User: The target is the bacterial small ribosomal subunit protein bS18: MPVQRKRRIKLCPLCADGVREVDYKDVNRLRRFTSDRGKILPRRVTGVCAFHQRSLSRAIKRAREMALLPYVMQ
The starting binder is a nanobody: QVKLEESGGGLVQAGGSLRLSCAASGRTSSISYMGWFRQTPGKERELVAAITIAIGYTHYADSVKGRFTISRDNAKSTVYLQMNSLKPEDTAVYYCAAGDYETDETYWGPGTQVTVSS

In silico complex, binder last:
């Protein structure tokens, strides 16, 4: 069996949605990528690519600073 | 090391339904996102539907919203595409795809033909 080798199409939910930089004001989107306790969900859970993980992290940090999202709770 | 096998394709009349299955085997622990693409001759593959493994976040192409439903059975490492209200323009080879979050690689199945006659 030949190796399955089509690597030019990235299978990432945010790539699929056409997102480049994640908007920190888009609270509904940000919440889908945070836990019930406000933690940023890891890539193994969300399926986002490395680029979008960095963009999400920046956006979530900014949204917390602007009181649009809660900080992590114990 | 990940193998994907599609099943459930075939010939159906317009307005009919099909259910595609894609079973993942091998080293699936880093597979975080699975979905379906389709391709017609002379065109590039287009994303049809996808689902994240852990949180169940779904995405659908506009052309299939309301007609197709993606789901996952974690116990079987399998994703399904329920295709209802099929149209001739849905005719394509449908490929299962799986994204590996550790390597950023995409694995592909061999494809299954779906043909919708009018």
């Amino acid at each position: 069996m030949p190796v399955q080798r089509k690597r030019r199409i990235k299978l990432c939910p945010l790539c699929a949605d056409g997102v480049r930089e994640v908007d920190y004001k888009d609270v509904n989107r940000l919440r889908r990528f945070t836990s019930d306790r406000g933690k940023i969900l890891p890539r193994r859970v969300t399926g986002v690519c490395a680029f979008h993980q960095r963009s999400l992290s920046r956006a979530i940090k900014r949204a917390r600073e602007m009181a649009l999202l809660p900080y992590v709770m114990q | 090391q990940v193998k994907l096998e599609e099943s459930g394709g075939g010939l159906v009349q317009a307005g009919g339904s099909l259910r595609l299955s894609c079973a993942a085997s091998g080293r699936t622990s880093s597979i975080s996102y699975m979905g379906w693409f389709r391709q017609t001759p002379g065109k590039e593959r287009e994303l049809v539907a996808a689902i994240t493994i852990a949180i169940g976040y779904t995405h659908y192409a506009d052309s299939v919203k309301g007609r197709f439903t993606i789901s996952r059975d974690n116990a079987k490492s399998t994703v399904y595409l329920q295709m209802n209200s099929l149209k001739p323009e849905d005719t394509a080879v449908y490929y299962c795809a799986a994204g590996d979050y550790e390597t950023d690689e995409t694995y592909w199945g061999p494809g299954t033909q779906v043909t919708v006659s009018s």
Where do they meet?

Expert: The nanobody covers a loop carrying the target's R7, I9, L11 and C12, the helical residues P13, A16, D17 and R32, and a short helical stretch from R43 to T46. The site mixes hydrophobic patches with arginines. Numbering is sequential along each chain, without an antibody scheme. All structures and outcomes here are predicted, and none is measured.

User: What does S32N do in the binder's CDR1?

Expert: It ranks worse than the start. Serine packs against the target's R44, so the larger asparagine may crowd that spot, but the variant has no reliable pose to confirm this.

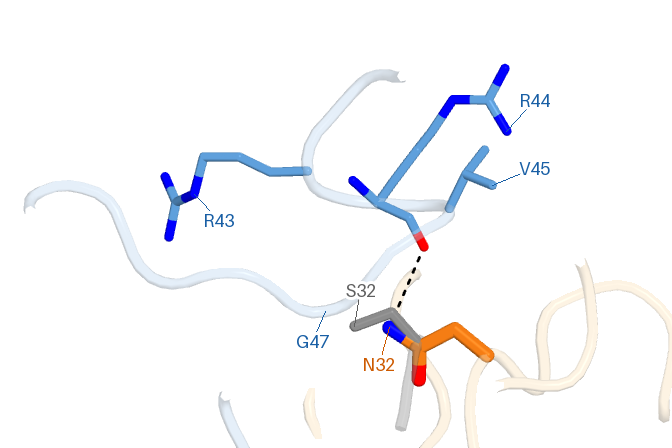
S32N near target R43, R44 and V45, with the old side chain gray, the new one orange and the target's residues blue. In every panel, a dashed line is a polar contact in that particular model; the text goes by what most predictions agree on, which may be fewer bonds.

User: And Y33F with Y57R, in CDR1 and CDR2?

Expert: That pair ranks far worse. Y33 lies against the target's L11, C12 and P13, while Y57 touches P13 and R32 and hydrogen-bonds to D17. Arginine could be repelled by R32, but with two mutations and no dependable pose, neither can be singled out.

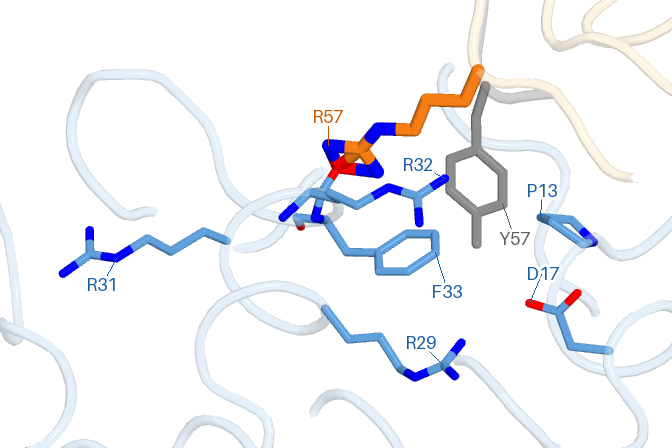
Y57R near target P13, D17 and R32.

User: What about A98E and D104Y in CDR3?

Expert: The variant ranks worse, and its placement is uncertain. A98 only grazes the target's L11, an unpromising neighbour for a charge. D104 forms a salt bridge with the target's R43, which tyrosine cannot replace. Either mutation could be responsible.

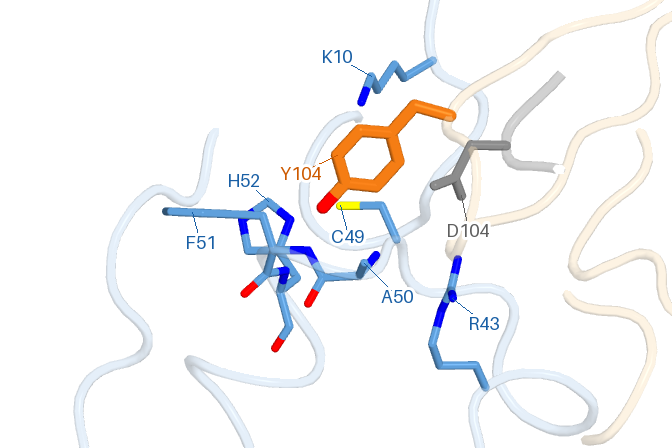
D104Y near target R43, C49 and A50, laid onto the earlier design's pose.

User: How do E105S and T106S fare in the same loop?

Expert: Together they rank worse. E105 rests against the target's R7, and T106 hydrogen-bonds to the backbone of I9. The serines remove a charge and a methyl group, with no clear pose to show which matters.

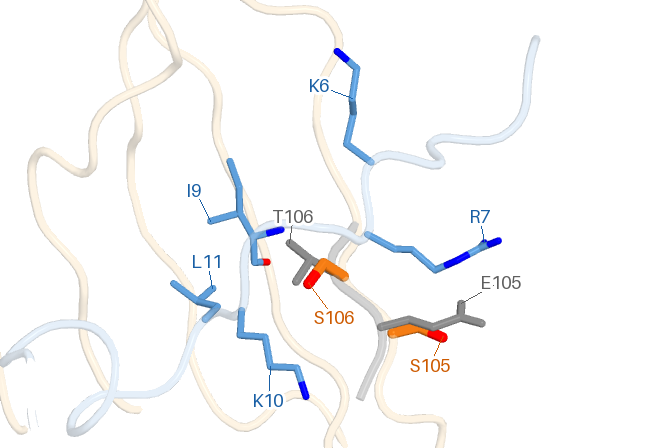
E105S and T106S near target R7, I9 and L11, laid onto the earlier design's pose.

User: And H59R in CDR2?

Expert: It ranks worse. Histidine packs on the target's A16 and hydrogen-bonds to D17. Arginine could in principle pair with that aspartate, but no convincing pose emerges, so the compact ring may fit better.

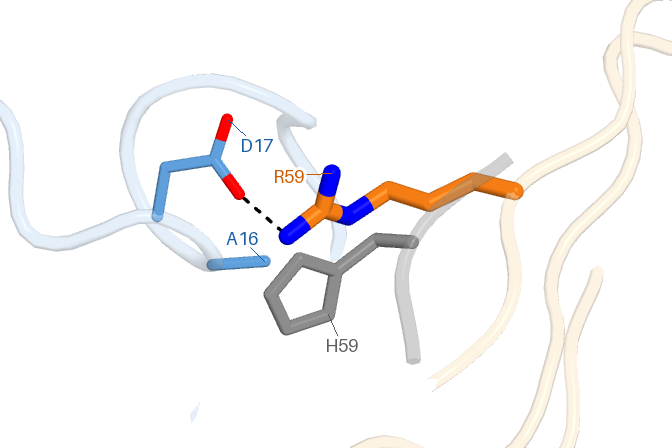
H59R beside target A16 and D17.

User: What happens with E105S alone?

Expert: It ranks far worse, and the complex is unresolved. Glutamate's length and negative charge probably suit the target's R7. The contacts don't explain why adding T106S softens the drop.

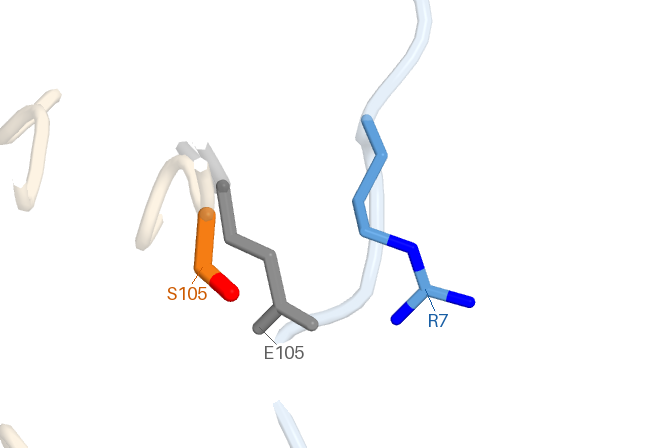
E105S beside target R7, laid onto the earlier design's pose.

User: What about Y33E with A97H, in CDR1 and CDR3?

Expert: This variant ranks far worse, with no trustworthy pose. Glutamate puts a charge where tyrosine covers the target's nonpolar L11 to P13, and histidine adds bulk where alanine just brushes L11. Both are plausible costs.

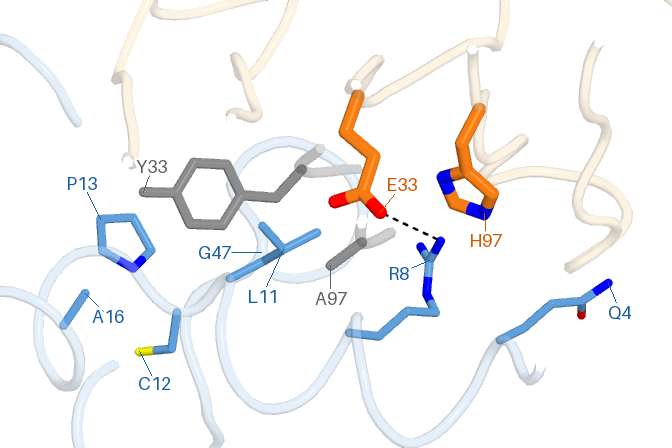
Y33E and A97H near target L11, C12 and P13.

User: And T52S with A54L in CDR2?

Expert: The pair ranks better and becomes the working design. T52 packs on the target's T46, whereas serine only skims V45 and T46. Leucine keeps alanine's contact with V45 and offers more hydrophobic surface. Elsewhere, binder D104 gains contact with C49 and T106 gains a hydrogen bond to the L11 backbone, while Y57 leaves P13. The mutations may share the credit.

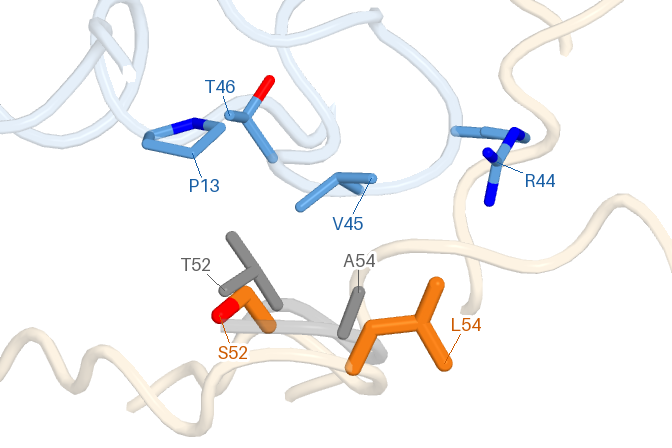
T52S and A54L near target R44, V45 and T46.

User: What does Y33T do to that design?

Expert: It ranks about the same and is not kept. Threonine holds the target's L11 and P13, trading C12 for G47. Among other shifts, binder S52 gains a hydrogen bond to the T46 backbone, while T106 loses its bond to L11. The changes seem to balance, so a ring is not essential here.

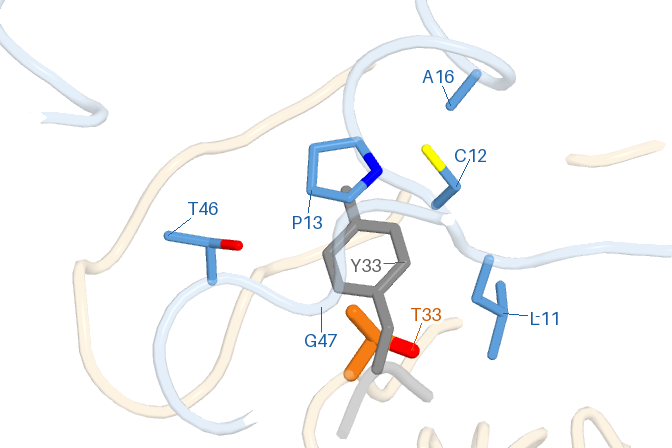
Y33T near target L11, C12, P13 and G47.

User: How about Y101A with D104R in CDR3?

Expert: They rank far worse than the working design. Y101 packs on the target's R43 and R44 and bonds to R43 through its own backbone. Alanine gives up the ring, and arginine at 104 turns attraction to R43 into likely repulsion. No firm pose separates the two effects.

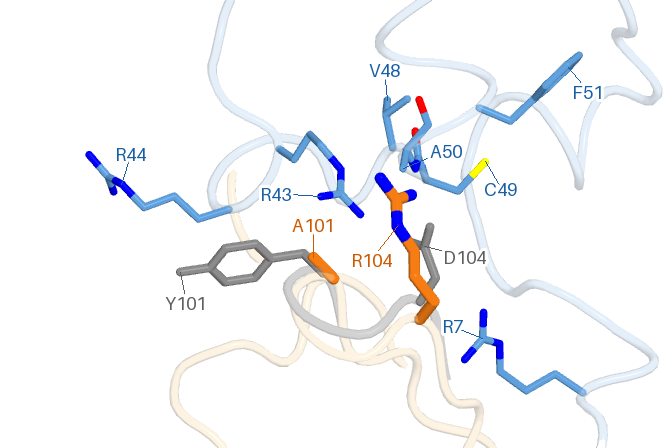
Y101A and D104R near target R43 and R44, laid onto the earlier design's pose.

User: And A97G with D104N?

Expert: The result ranks far worse, with its pose in doubt. Glycine removes a marginal contact with the target's L11 and may loosen the base of CDR3. Asparagine keeps aspartate's shape but lacks the charge for the R43 salt bridge.

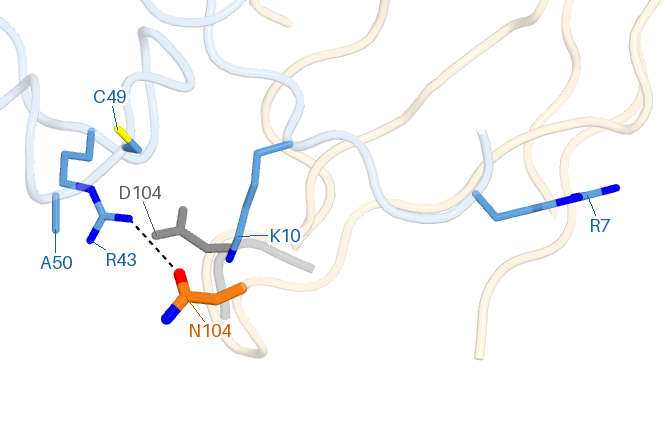
D104N near target R43, C49 and A50.

User: What about Y33F with T106L?

Expert: This combination ranks far worse and cannot be placed confidently. Both mutations remove a hydroxyl, one beside the target's L11 to P13, the other where T106 hydrogen-bonds to the backbone of I9 and L11. The pair alone cannot apportion the loss.

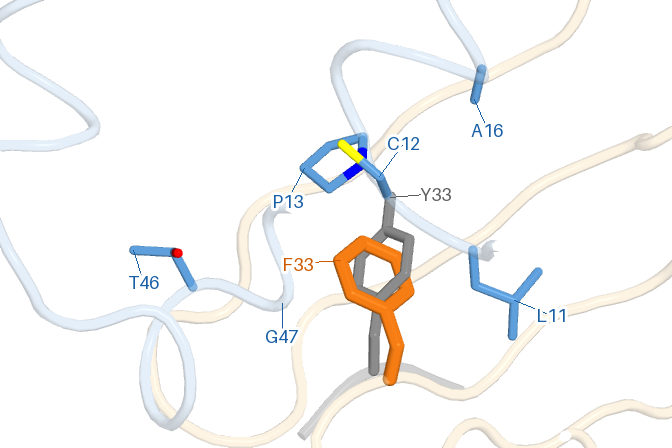
Y33F near target L11, C12 and P13.

User: What does L54I do in CDR2?

Expert: It ranks better, and the working design now carries S52 and I54. Leucine packs on the target's V45, while isoleucine reaches both V45 and R44. Branching closer to the backbone seems to fit this surface more snugly. Binder Y57 also gains a hydrogen bond to the backbone of the target's R32.

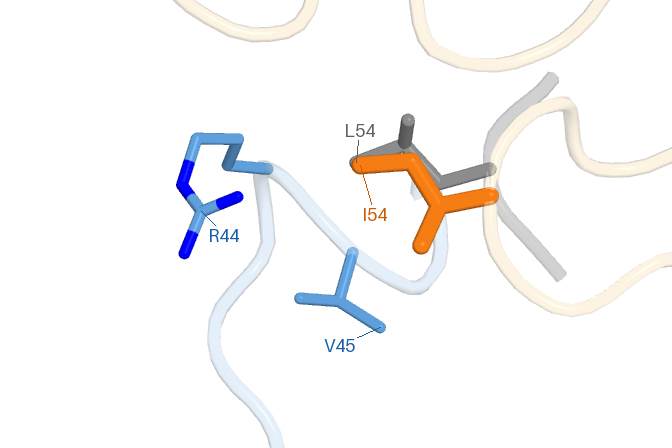
L54I beside target R44 and V45.

User: And I55V with Y101L, in CDR2 and CDR3?

Expert: That variant ranks far worse. Valine shortens a side chain resting on the target's V45 and T46, and leucine removes the aromatic face beside R43 and R44. Arginines often favor such rings, but without a credible pose the cause stays open.

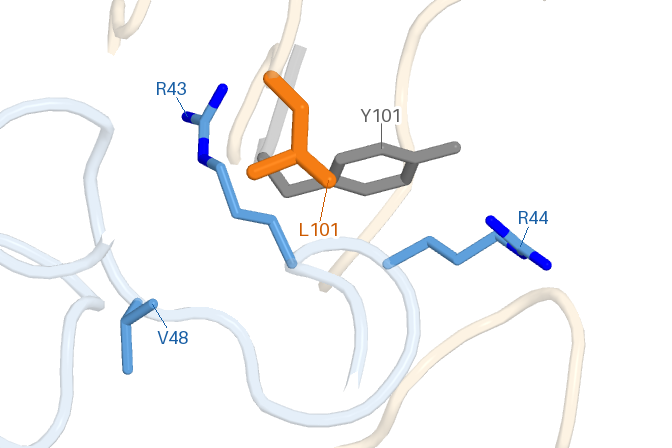
Y101L near target R43 and R44.

User: How do Y57S and A97G fare?

Expert: They rank far worse, leaving no reliable pose. Y57 packs on the target's R32 and bonds to its backbone, a reach serine probably cannot match. Glycine at 97, which drops a faint contact with L11, may contribute too.

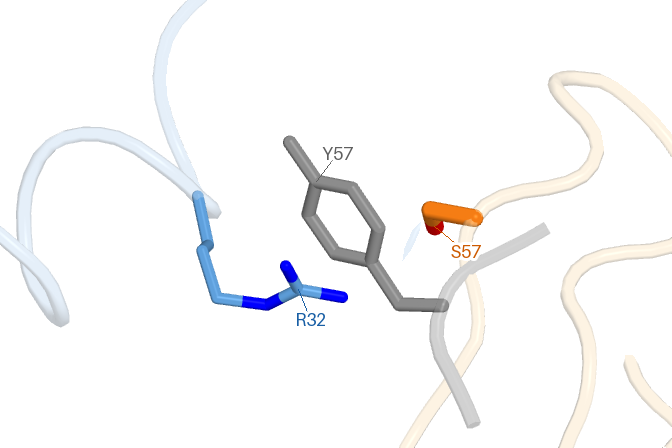
Y57S beside target R32.

User: What about T106L by itself?

Expert: It ranks far worse. Leucine still packs against the target's I9 and L11, but threonine's hydrogen bonds to their backbone are gone, as is binder D104's bond to the A50 backbone. Nonpolar contact appears a poor substitute here. This mutation could also account for the drop when paired with Y33F.

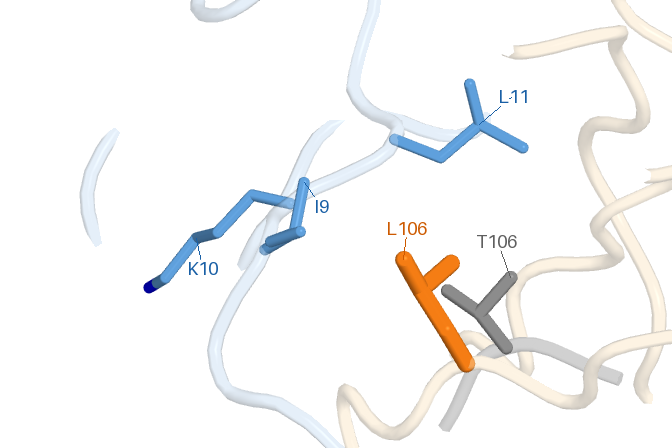
T106L beside target I9, K10 and L11.

User: And Y33H?

Expert: Histidine ranks far worse, with no settled pose. Its polar ring may suit the target's L11, C12 and P13 poorly. Since threonine is tolerated, though, neither size nor polarity alone explains the result.

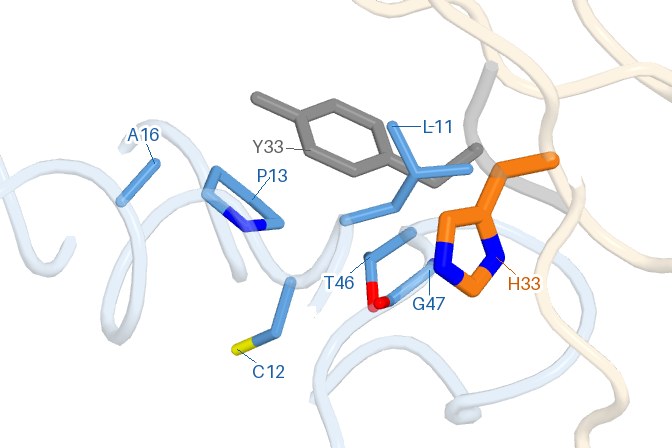
Y33H near target L11, C12 and P13.

User: What does D104N do alone?

Expert: It ranks far worse. The salt bridge with the target's R43 becomes a neutral hydrogen bond, and the contacts with C49 and the A50 backbone disappear. Binder Y57 also loses its bond to R32, and Y101 stops packing on R43. With shape nearly unchanged, the missing charge is the likely cause.

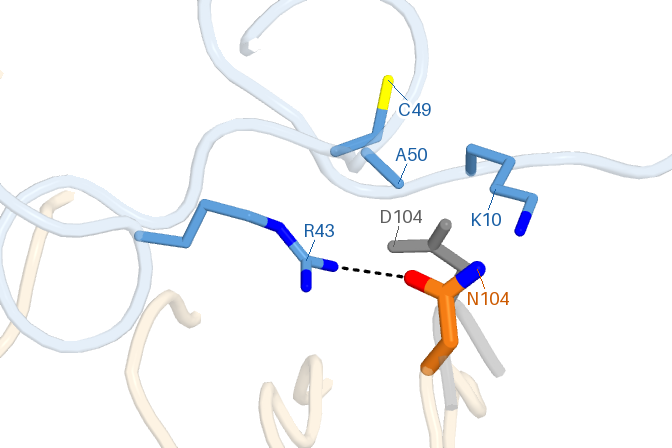
D104N near target R43, C49 and A50.

User: And G99S with D104E in CDR3?

Expert: The pair ranks better and is kept. Glycine hardly reaches the target's L11, whereas serine packs on it and hydrogen-bonds to its backbone. Glutamate preserves the R43 salt bridge and the A50 backbone bond, although it leaves C49, and binder Y101 no longer packs on R43. The new bond may drive the gain, but neither mutation is tested alone.

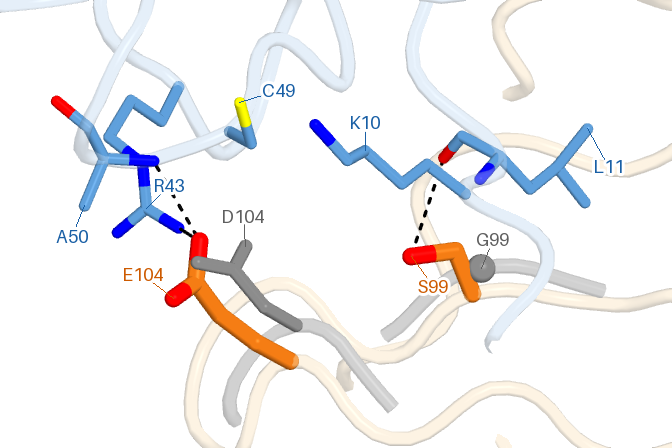
G99S and D104E near target L11, R43 and A50.

User: Which design comes out best overall?

Expert: The one carrying T52S, A54I, G99S and D104E. It ranks far better than the start, with moderate confidence in its predicted interface: QVKLEESGGGLVQAGGSLRLSCAASGRTSSISYMGWFRQTPGKERELVAAISIIIGYTHYADSVKGRFTISRDNAKSTVYLQMNSLKPEDTAVYYCAASDYETEETYWGPGTQVTVSS

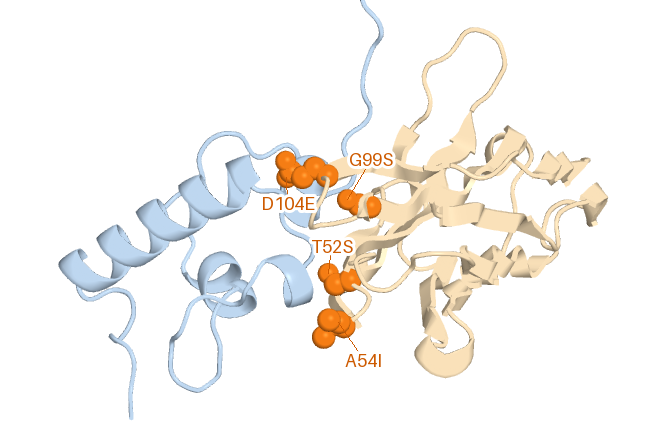
The final complex, target pale blue and binder pale orange, with side chains that differ from the start as orange spheres.

User: So what does this target want from a binder?

Expert: The predictions favor an acidic residue at 104 facing the target's R43, and a branched hydrophobic residue at 54, with isoleucine ahead of leucine, against R44 and V45. Small hydroxyl side chains suit the exposed target backbone: the best design has S52 bonding to T46 and S99 to L11, though each arrives with a partner mutation.

Binder H59 pairs with D17, and Y33 covers L11 to P13, where threonine also serves. Tyrosines at 57 and 101 lie along the target's R32 and R44, and I55 rests on V45, but these three are only changed in pairs. The framework contributes too, with F37, R45, L47 and W108 covering the target's I9, L11 and A16 between them, and E44 pairing with R7.

The predictions also favor keeping E105 and T106, although neither is among the final model's main contacts. They argue against losing the negative charge at 104 or 105, leucine at 106, histidine at 33, arginine at 59 and asparagine at 32.